Fitting a nanobody to a cyanobacterial XRE regulator

The site on this XRE family transcriptional regulator from Cyanophyceae poses a mixed chemical problem. Nonpolar side chains lie among hydroxyl groups and charges, spread over helices and loops, so a binder must cover the greasy parts without leaving buried polar groups unpaired.

Target: MNANDLKQDAPEITLESLIETSGKTQRELGIALGVTELTIRNWAKRRKIPRLDNAAALAAELGVSLKTLTRSLQIDVARVPDDTRYPSDD

Starting nanobody (VHH): QVQLVESGGGLVQPGGSLRLSCAASGFTIRDYQMNWYRQVPGQGLEWVTSIYPENLKQYADSVKGRFTVSRDNPKSTVSLQMNSLKPEDTGVYYCMAQDLDDPKEKHWGQGTQVTVSS

Modelled complex:
């Protein structure tokens, strides 16, 4: 296969896409986190970056790692180490 | 030696189903974004679906609701269940693994032919 023939590539992961994949509305997320729907919209539109405590709660609510959530906010985390793993984690 | 091998392609009637498999060797897929692309006759290569380490899934609009991607990290395999197949789904389907910690590193399979025809 020749990658130079690529006409359409995978979309970048965004907070909007994580929310869509989760099946939850921004209103529901606001209720779950105790913040306004406007606050969720501002994070999704990249107008504001959530504080760390809200980012952790958001990641938990969306069912993703904090690293994946941070990537969805367009922050480069490629060099961030993963958590320690044991063989049984497979 | 890193390798991806697709299987499960074939000829099917419109409305039918197929299940593609992608087997990885020489690495584990645990921390990889796993992707399916297809080469449609007379057109370029196009993205079909992605599955992330946390089982996050994204689908192209043209397949959403009909295709389901899944991964089995212990077996280093990815599957694509294709239901309600249309003639427009005809093409060569490629598996691609992308290292999320080194996005320039991409591994491609050789492809498997899917033909949807009366």
């Amino acid at each position: 296969m020749n990658a130079n023939d690529l006409k359409q590539d995978a979309p970048e992961i965004t907070l909007e896409s994580l929310i869509e994949t989760s099946g939850k509305t921004q209103r529901e997320l606001g209720i779950a986190l105790g913040v306004t729907e406007l606050t969720i919209r501002n994070w999704a539109k990249r107008r504001k970056i959530p504080r760390l405590d809200n980012a952790a709660a958001l990641a938990a609510e969306l069912g993703v790692s904090l690293k994946t959530l941070t990537r969805s906010l367009q922050i480069d985390v490629a060099r961030v180490p993963d958590d320690t793993r044991y063989p049984s984690d497979d | 030696q890193v390798q991806l091998v697709e299987s499960g392609g074939g000829l099917v009637q419109p409305g039918g189903s197929l299940r593609l498999s992608c087997a990885a060797s020489g690495f584990t897929i645990r921390d990889y974004q796993m992707n399916w692309y297809r080469q449609v006759p007379g057109q370029g290569l196009e993205w079909v679906t992605s599955i992330y380490p946390e089982n996050l899934k994204q689908y192209a609009d043209s397949v959403k609701g009909r295709f389901t991607v899944s991964r089995d990290n212990p077996k280093s395999t990815v599957s694509l269940q294709m239901n309600s197949l249309k003639p427009e789904d005809t093409g060569v389907y490629y598996c691609m693994a992308q290292d999320l910690d080194d996005p320039k590193e991409k591994h491609w399979g050789q492809g498997t032919q899917v033909t949807v025809s009366s």

Numbering runs sequentially along each chain, without an antibody scheme. All structures and effects on binding are computed in silico, and none is measured.

At the start, the binder's framework lies along the target's N-terminal stretch, from Met1 to Pro11. Of the binder's three variable loops, CDR1 meets the target's Arg85, CDR2 its Ile13, Leu18, Thr21, Ser65 and Thr68, and CDR3 its Lys67. Each mutant is made from and compared with the template, meaning the best design so far. Substitutions are always in the binder.

Problem. Choose one label for Leu56→Gln: beneficial, detrimental or neutral.

Solution. Beneficial, by prediction. In CDR2, leucine packs against the target's Ile13, Leu18 and Thr21. Glutamine keeps the first two contacts, and the binder's Gln58 now rests against the target's Ser17. A polar tip may suit this partly polar surface, though the contacts do not settle the cause. This mutant becomes the template.

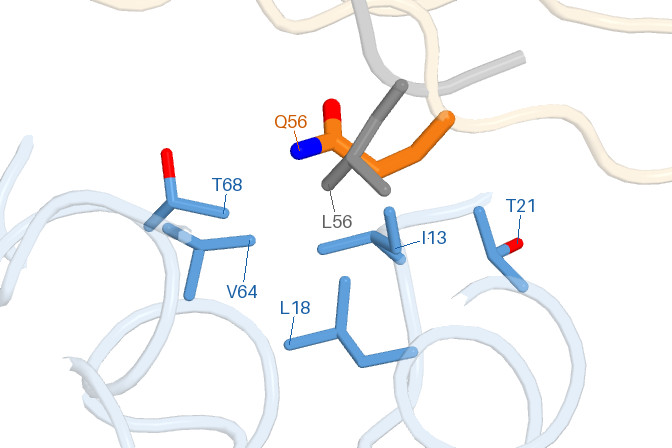
Leu56→Gln near the target's Ile13, Leu18 and Thr21, with the old side chain gray, the new one orange and target residues blue. Only one of the repeated predictions is pictured each time, with dashes for its possible hydrogen bonds; some don't hold up in repeat predictions, and the text doesn't count them.

Problem. Is Arg30→Ser/Gln56→Asn/Leu100→Val expected to increase affinity for the target?

Solution. No; a large decrease is expected. The model cannot place this mutant reliably. Arg30 in CDR1 has no stable contact in the template, but Gln56 touches the target's Ile13 and Leu18, and Leu100 in CDR3 touches its Arg71. Shorter side chains may fall short of these partners, although no single substitution can be blamed.

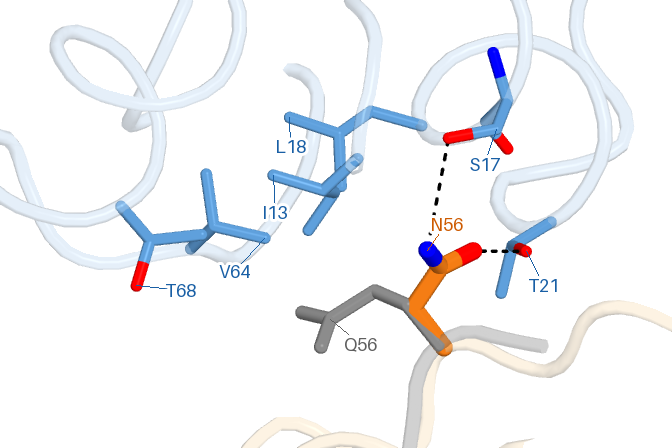
Gln56→Asn near the target's Ile13, Leu18 and Thr21.

Problem. If Arg30→Trp/Gln98→Ile/Asp101→Leu were made, would binding suffer?

Solution. Yes, predicted binding suffers badly, and no dependable pose emerges. In the template's CDR3, Gln98 hydrogen-bonds to the backbone of the target's Ala10, and Asp101 forms salt bridges with its Lys67 and Arg71. Hydrocarbon side chains can do neither, but their effects cannot be separated from that of the bulky tryptophan.

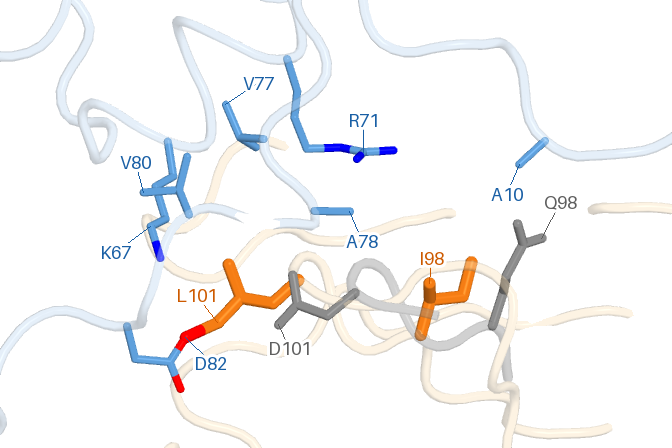
Asp101→Leu and Gln98→Ile near the target's Ala10, Lys67 and Arg71.

Problem. Would you expect Gln58→Arg to destabilise the complex?

Solution. Yes, it is predicted to be greatly destabilised. Gln58 in CDR2 hydrogen-bonds to the target's Thr14 and Ser17 side chains and to the backbone of Glu12 and Thr14. In this template the longer arginine, which can only donate hydrogen bonds, apparently cannot replace that network, and the binder's placement becomes uncertain.

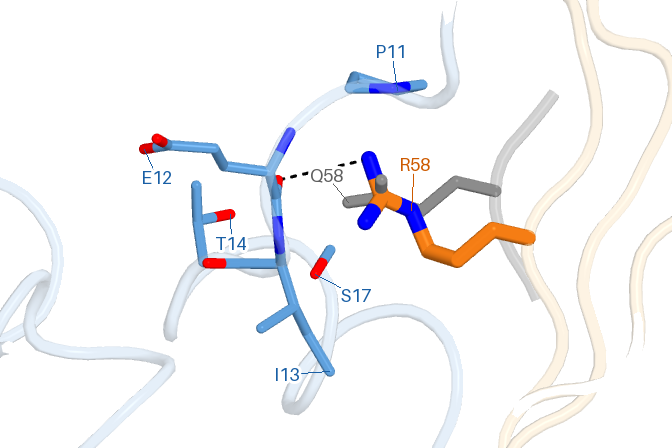
Gln58→Arg near the target's Glu12, Thr14 and Ser17.

Problem. Does Tyr52→Leu/Gln58→Arg/Asp101→Val weaken or strengthen the association?

Solution. It greatly strengthens the predicted association and becomes the template. In CDR2, Leu52 keeps tyrosine's packing on the target's Ile13 while giving up hydrogen bonds to the target backbone. Arg58 lies against the target's Pro11 and hydrogen-bonds to Ser17 and the Glu12 backbone. Val101 trades aspartate's salt bridges for packing on the target's Lys67, Val77 and Ala78, and removes a negative charge near its Asp82. The binder's Asp31 takes over the pairing with Lys67.

Arginine at 58 is unfavorable alone, so its value depends on its companions. Perhaps the smaller residue at 52 makes room for it, but neither companion is tested singly.

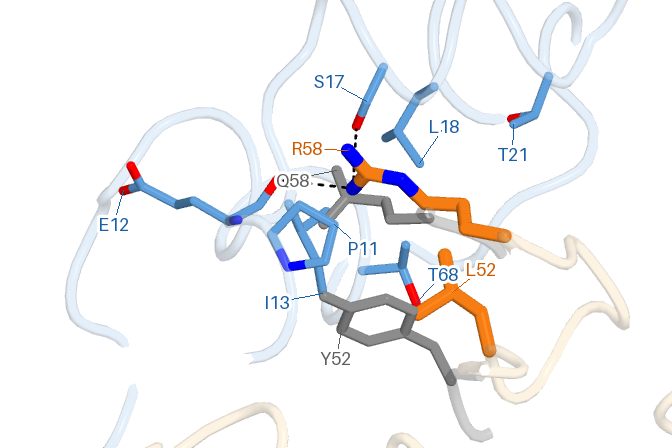
Gln58→Arg and Tyr52→Leu near the target's Pro11, Glu12, Ile13 and Ser17.

Problem. Is Lys57→Thr best labelled beneficial, detrimental or neutral?

Solution. Neutral, in the model. Either side chain at this CDR2 position only grazes the target's Thr21, so length and charge probably matter little. The binder's Glu54 loses its touch on the target's Gly63 at no evident cost. The template keeps lysine.

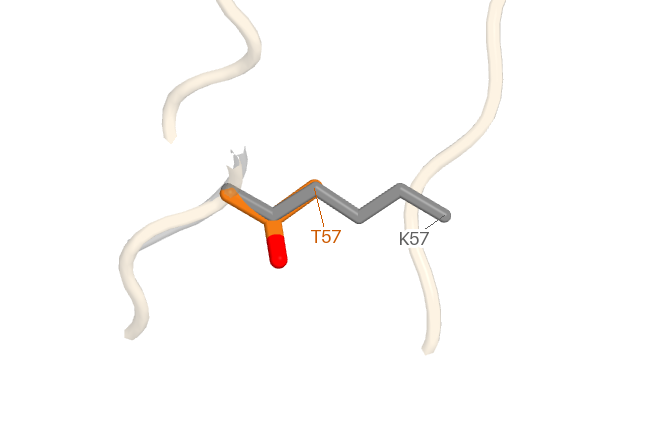
Lys57→Thr, with no target residue close enough to be drawn.

Problem. Is Pro103→Lys expected to raise affinity?

Solution. No; essentially no change is expected. Both residues at this CDR3 position pack against the target's Arg71. Lysine brings a like charge close, but its flexible chain may keep the contact while limiting repulsion. Proline stays.

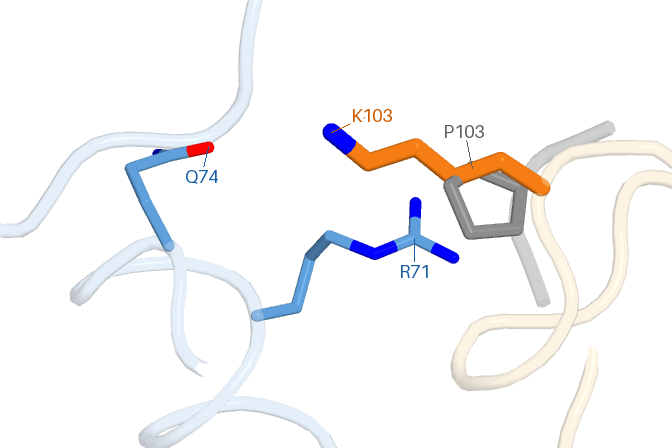
Pro103→Lys near the target's Arg71 and Gln74.

Problem. Would binding suffer if Leu100→Tyr were made?

Solution. Yes, modelled binding suffers severely. Leu100 packs on the target's Thr68, and its backbone hydrogen-bonds to Arg71 in the same helix. Tyrosine keeps Thr68 and reaches Ile13, but that bond disappears. The binder's Leu52 also loses Ile13, Glu54 loses its packing on Thr68, and Asp31 loses its salt bridge. The ring seems to gain its contact by displacing others.

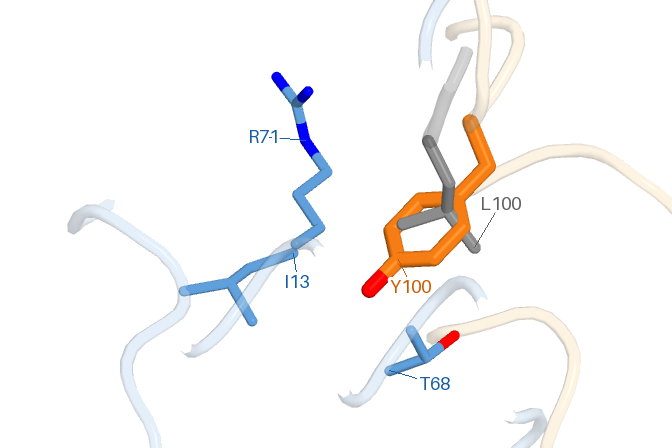
Leu100→Tyr near the target's Ile13, Thr68 and Arg71.

Problem. Would you expect Leu52→Val/Leu100→Met/Pro103→Ser to destabilise the complex?

Solution. Yes, the model suggests a large loss of stability. Met100 touches the target's Ile13, Thr68 and Arg71 but lacks the backbone hydrogen bond. Val52 hardly reaches Ile13, and Ser103 hardly reaches Arg71. Thinner packing at those two positions may outweigh methionine's extra reach.

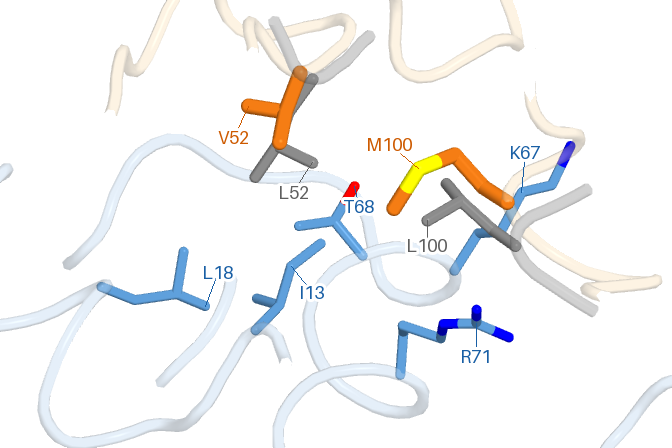
Leu100→Met and Leu52→Val near the target's Ile13, Thr68 and Arg71.

Problem. Does Asp31→Tyr weaken or strengthen the association?

Solution. It weakens the predicted association. Aspartate in CDR1 forms a salt bridge with the target's Lys67, whereas tyrosine merely brushes its Arg85, and the binder's Arg30 stops packing there. Since this substitution stands alone, it suggests that the charge pair is worth keeping.

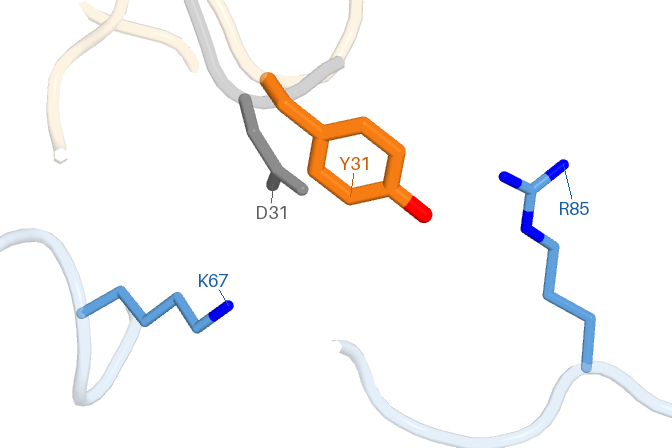
Asp31→Tyr near the target's Lys67 and Arg85.

Problem. Choose a label for Asp31→Gly/Glu54→Arg/Arg58→Tyr: beneficial, detrimental or neutral.

Solution. Detrimental, as computed. Glycine gives up the salt bridge to the target's Lys67. In CDR2, Glu54 accepts hydrogen bonds from the target's Ser65 and Thr68, near the start of a helix, where a negative charge is often favorable. Arginine loses these and bonds to the Gly63 backbone instead. Tyr58 keeps the bond to the target's Ser17 but leaves Pro11 and Glu12 for Thr21. Any of these changes could contribute.

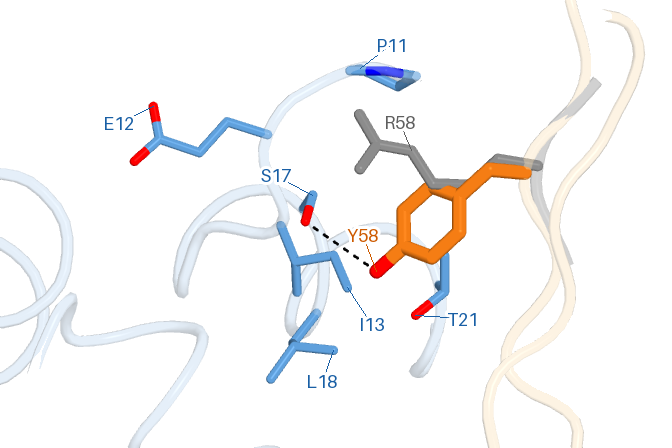
Arg58→Tyr near the target's Pro11, Glu12, Ser17 and Thr21.

Problem. Is Val101→Tyr expected to increase affinity?

Solution. No; a large decrease is expected. Valine packs on the target's Lys67, Val77 and Ala78. Tyrosine still touches the first two and adds hydrogen bonds to Lys67 and the Ala78 backbone, but the binder's Asp31 loses its salt bridge. The large ring may disturb both the local fit and the position of Lys67.

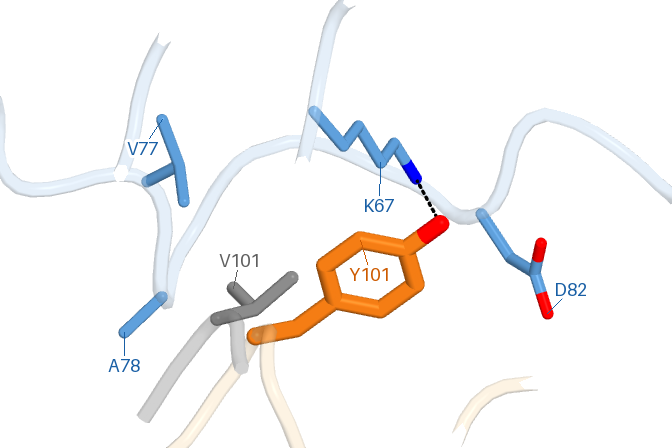
Val101→Tyr near the target's Lys67, Val77 and Ala78.

Problem. If Gln33→Pro/Lys57→Tyr/Val101→Ile were made, would binding suffer?

Solution. Yes, predicted binding falls sharply, with no trustworthy pose. In the template, Gln33 of CDR1 packs on the target's Ile13, Lys57 is peripheral, and Val101 sits against the target's Lys67, Val77 and Ala78. Proline could distort the backbone, or isoleucine could crowd valine's site; this mutant cannot single out a cause.

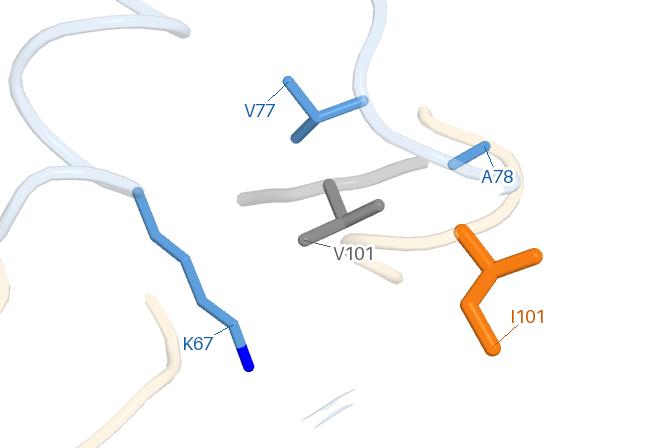
Val101→Ile, laid onto the template's pose, near the target's Lys67, Val77 and Ala78.

Problem. Would you expect Leu100→Lys to destabilise the complex?

Solution. Yes, strong destabilisation is predicted, and the model finds no convincing arrangement. Lysine replaces leucine's compact, branched contact on the target's Thr68 with a long charged chain near its Arg71. Poor fit and repulsion are both plausible causes.

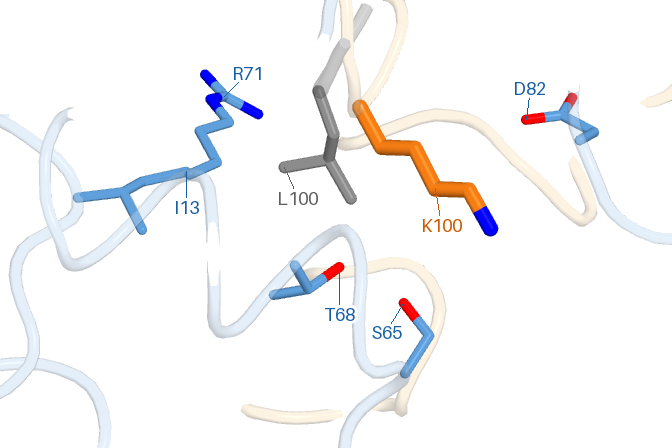
Leu100→Lys near the target's Thr68 and Arg71.

Problem. Does Arg30→Ser/Arg58→Asp/Leu100→Phe weaken or strengthen the association?

Solution. It greatly weakens the modelled association and leaves the pose unresolved. Serine removes the arginine that, in this template, touches the target's Arg85 and pairs with its Asp90. Aspartate at 58 puts a short acid near the target's Glu12, and phenylalanine may crowd position 100 as tyrosine seems to. Their separate costs are unknown.

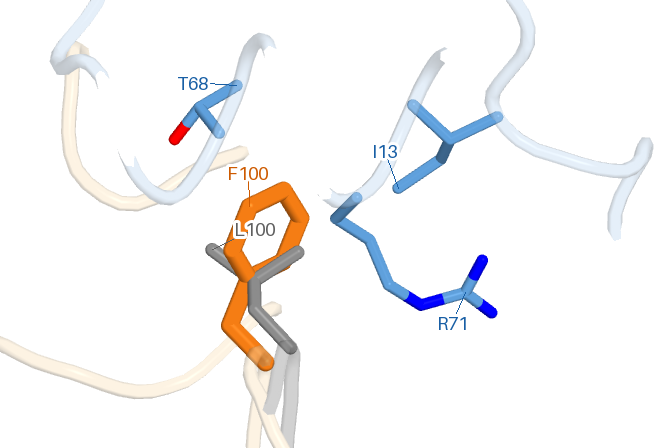
Leu100→Phe near the target's Ile13, Thr68 and Arg71.

Problem. Is Gln33→Val/Asn55→Gly/Asp99→Ser beneficial, detrimental or neutral?

Solution. Beneficial, by prediction, and this mutant becomes the template. Val33 touches the target's Ile13 less than glutamine does, and neither position 55 in CDR2 nor 99 in CDR3 holds a lasting contact before or after. The gains appear elsewhere: the binder's Leu100 adds packing on the target's Lys67 and Arg71, and its Asp102 reaches the target's Ala78, while a few CDR1 and CDR2 contacts fade. The substitutions may together let the loops settle differently, but the direct contacts do not explain the benefit.

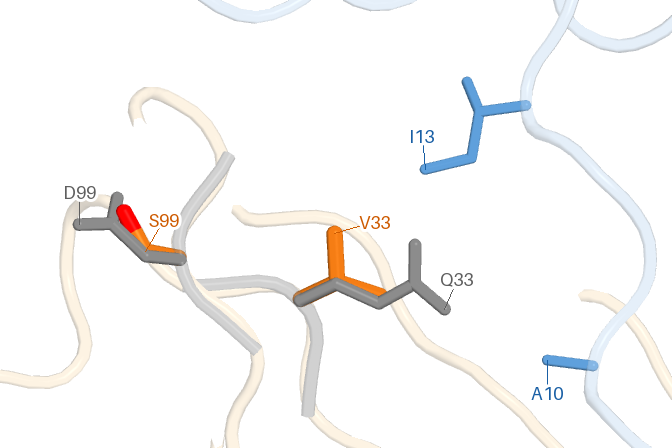
Gln33→Val and Asp99→Ser near the target's Ala10 and Ile13.

Problem. Is Arg30→Tyr/Asp31→Glu/Leu100→Pro expected to increase affinity?

Solution. No; a steep decrease is expected, and no reliable complex is obtained. Proline could bend CDR3 and forfeit leucine's packing on the target's Lys67, Thr68 and Arg71. Glutamate keeps the charge that pairs with Lys67 but changes its reach, while tyrosine replaces an arginine near the target's Arg85. The effects cannot be separated.

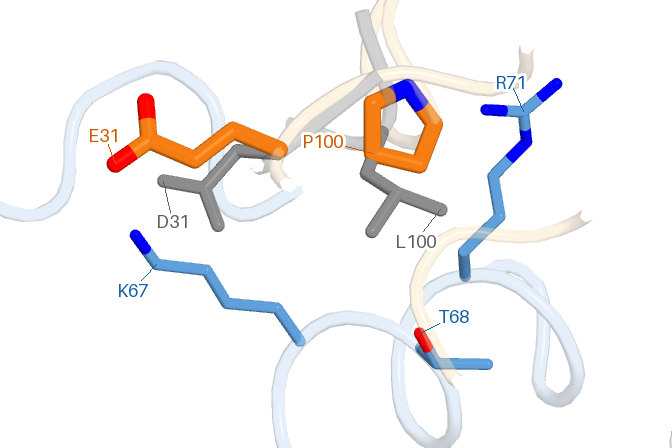
Leu100→Pro and Asp31→Glu, laid onto the template's pose, near the target's Lys67, Thr68 and Arg71.

Problem. Would binding suffer with Arg30→Pro/Asp31→Ser/Pro103→Ala?

Solution. Yes, predicted binding suffers. Pro30 removes a like charge near the target's Arg85 but makes no stable contact. Ser31 offers the target's Lys67 a hydrogen bond in place of a salt bridge, and Ala103 scarcely reaches its Arg71. The binder's Gln98 gains a bond to Arg71, but its Asp102 loses the target's Ala78, and the exchange appears unfavorable overall.

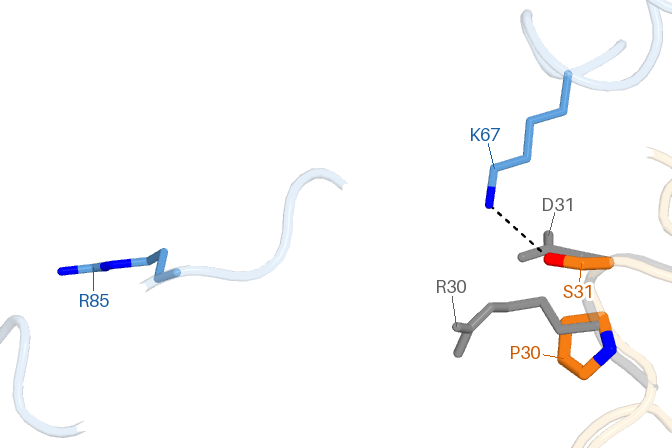
Asp31→Ser and Arg30→Pro near the target's Lys67 and Arg85.

The best design carries Gln33→Val/Tyr52→Leu/Asn55→Gly/Leu56→Gln/Gln58→Arg/Asp99→Ser/Asp101→Val. Its interface is modelled with confidence, and its predicted binding is far better than that of the starting nanobody.

Final sequence: QVQLVESGGGLVQPGGSLRLSCAASGFTIRDYVMNWYRQVPGQGLEWVTSILPEGQKRYADSVKGRFTVSRDNPKSTVSLQMNSLKPEDTGVYYCMAQSLVDPKEKHWGQGTQVTVSS

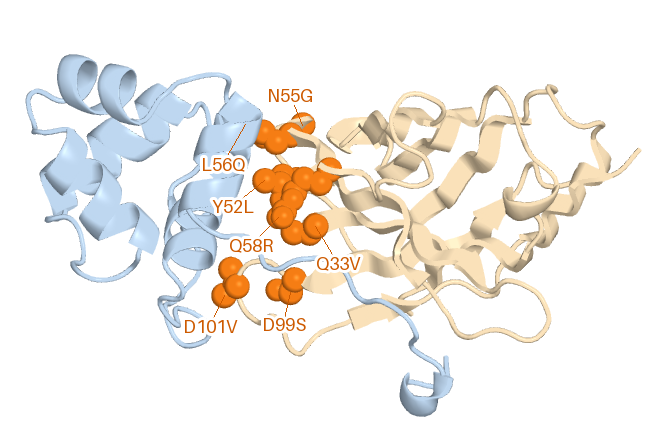
The final complex, with the target pale blue, the binder pale orange and side chains that differ from the start as orange spheres.

For this target, the predictions favor close-fitting nonpolar side chains among well-placed polar partners. In CDR3, that means leucine at 100 against the target's Lys67, Thr68 and Arg71, and a compact valine at 101 against its Lys67, Val77 and Ala78. In CDR1, aspartate at 31 pairs with that same lysine. In CDR2, the favored set is leucine at 52 on the target's Ile13, glutamate at 54 bonded to its Ser65 and Thr68, glutamine at 56, and arginine at 58, which is favorable only in combination. The unchanged framework residues Tyr37, Leu45, Trp47, Tyr94 and Trp108 hold the target's N-terminal stretch through packing and hydrogen bonds.

The binder's position 57 tolerates threonine and 103 tolerates lysine. The predictions argue against tyrosine at 100 or 101, lysine at 100, and any change that breaks the salt bridge from the binder's Asp31, even when it brings new contacts.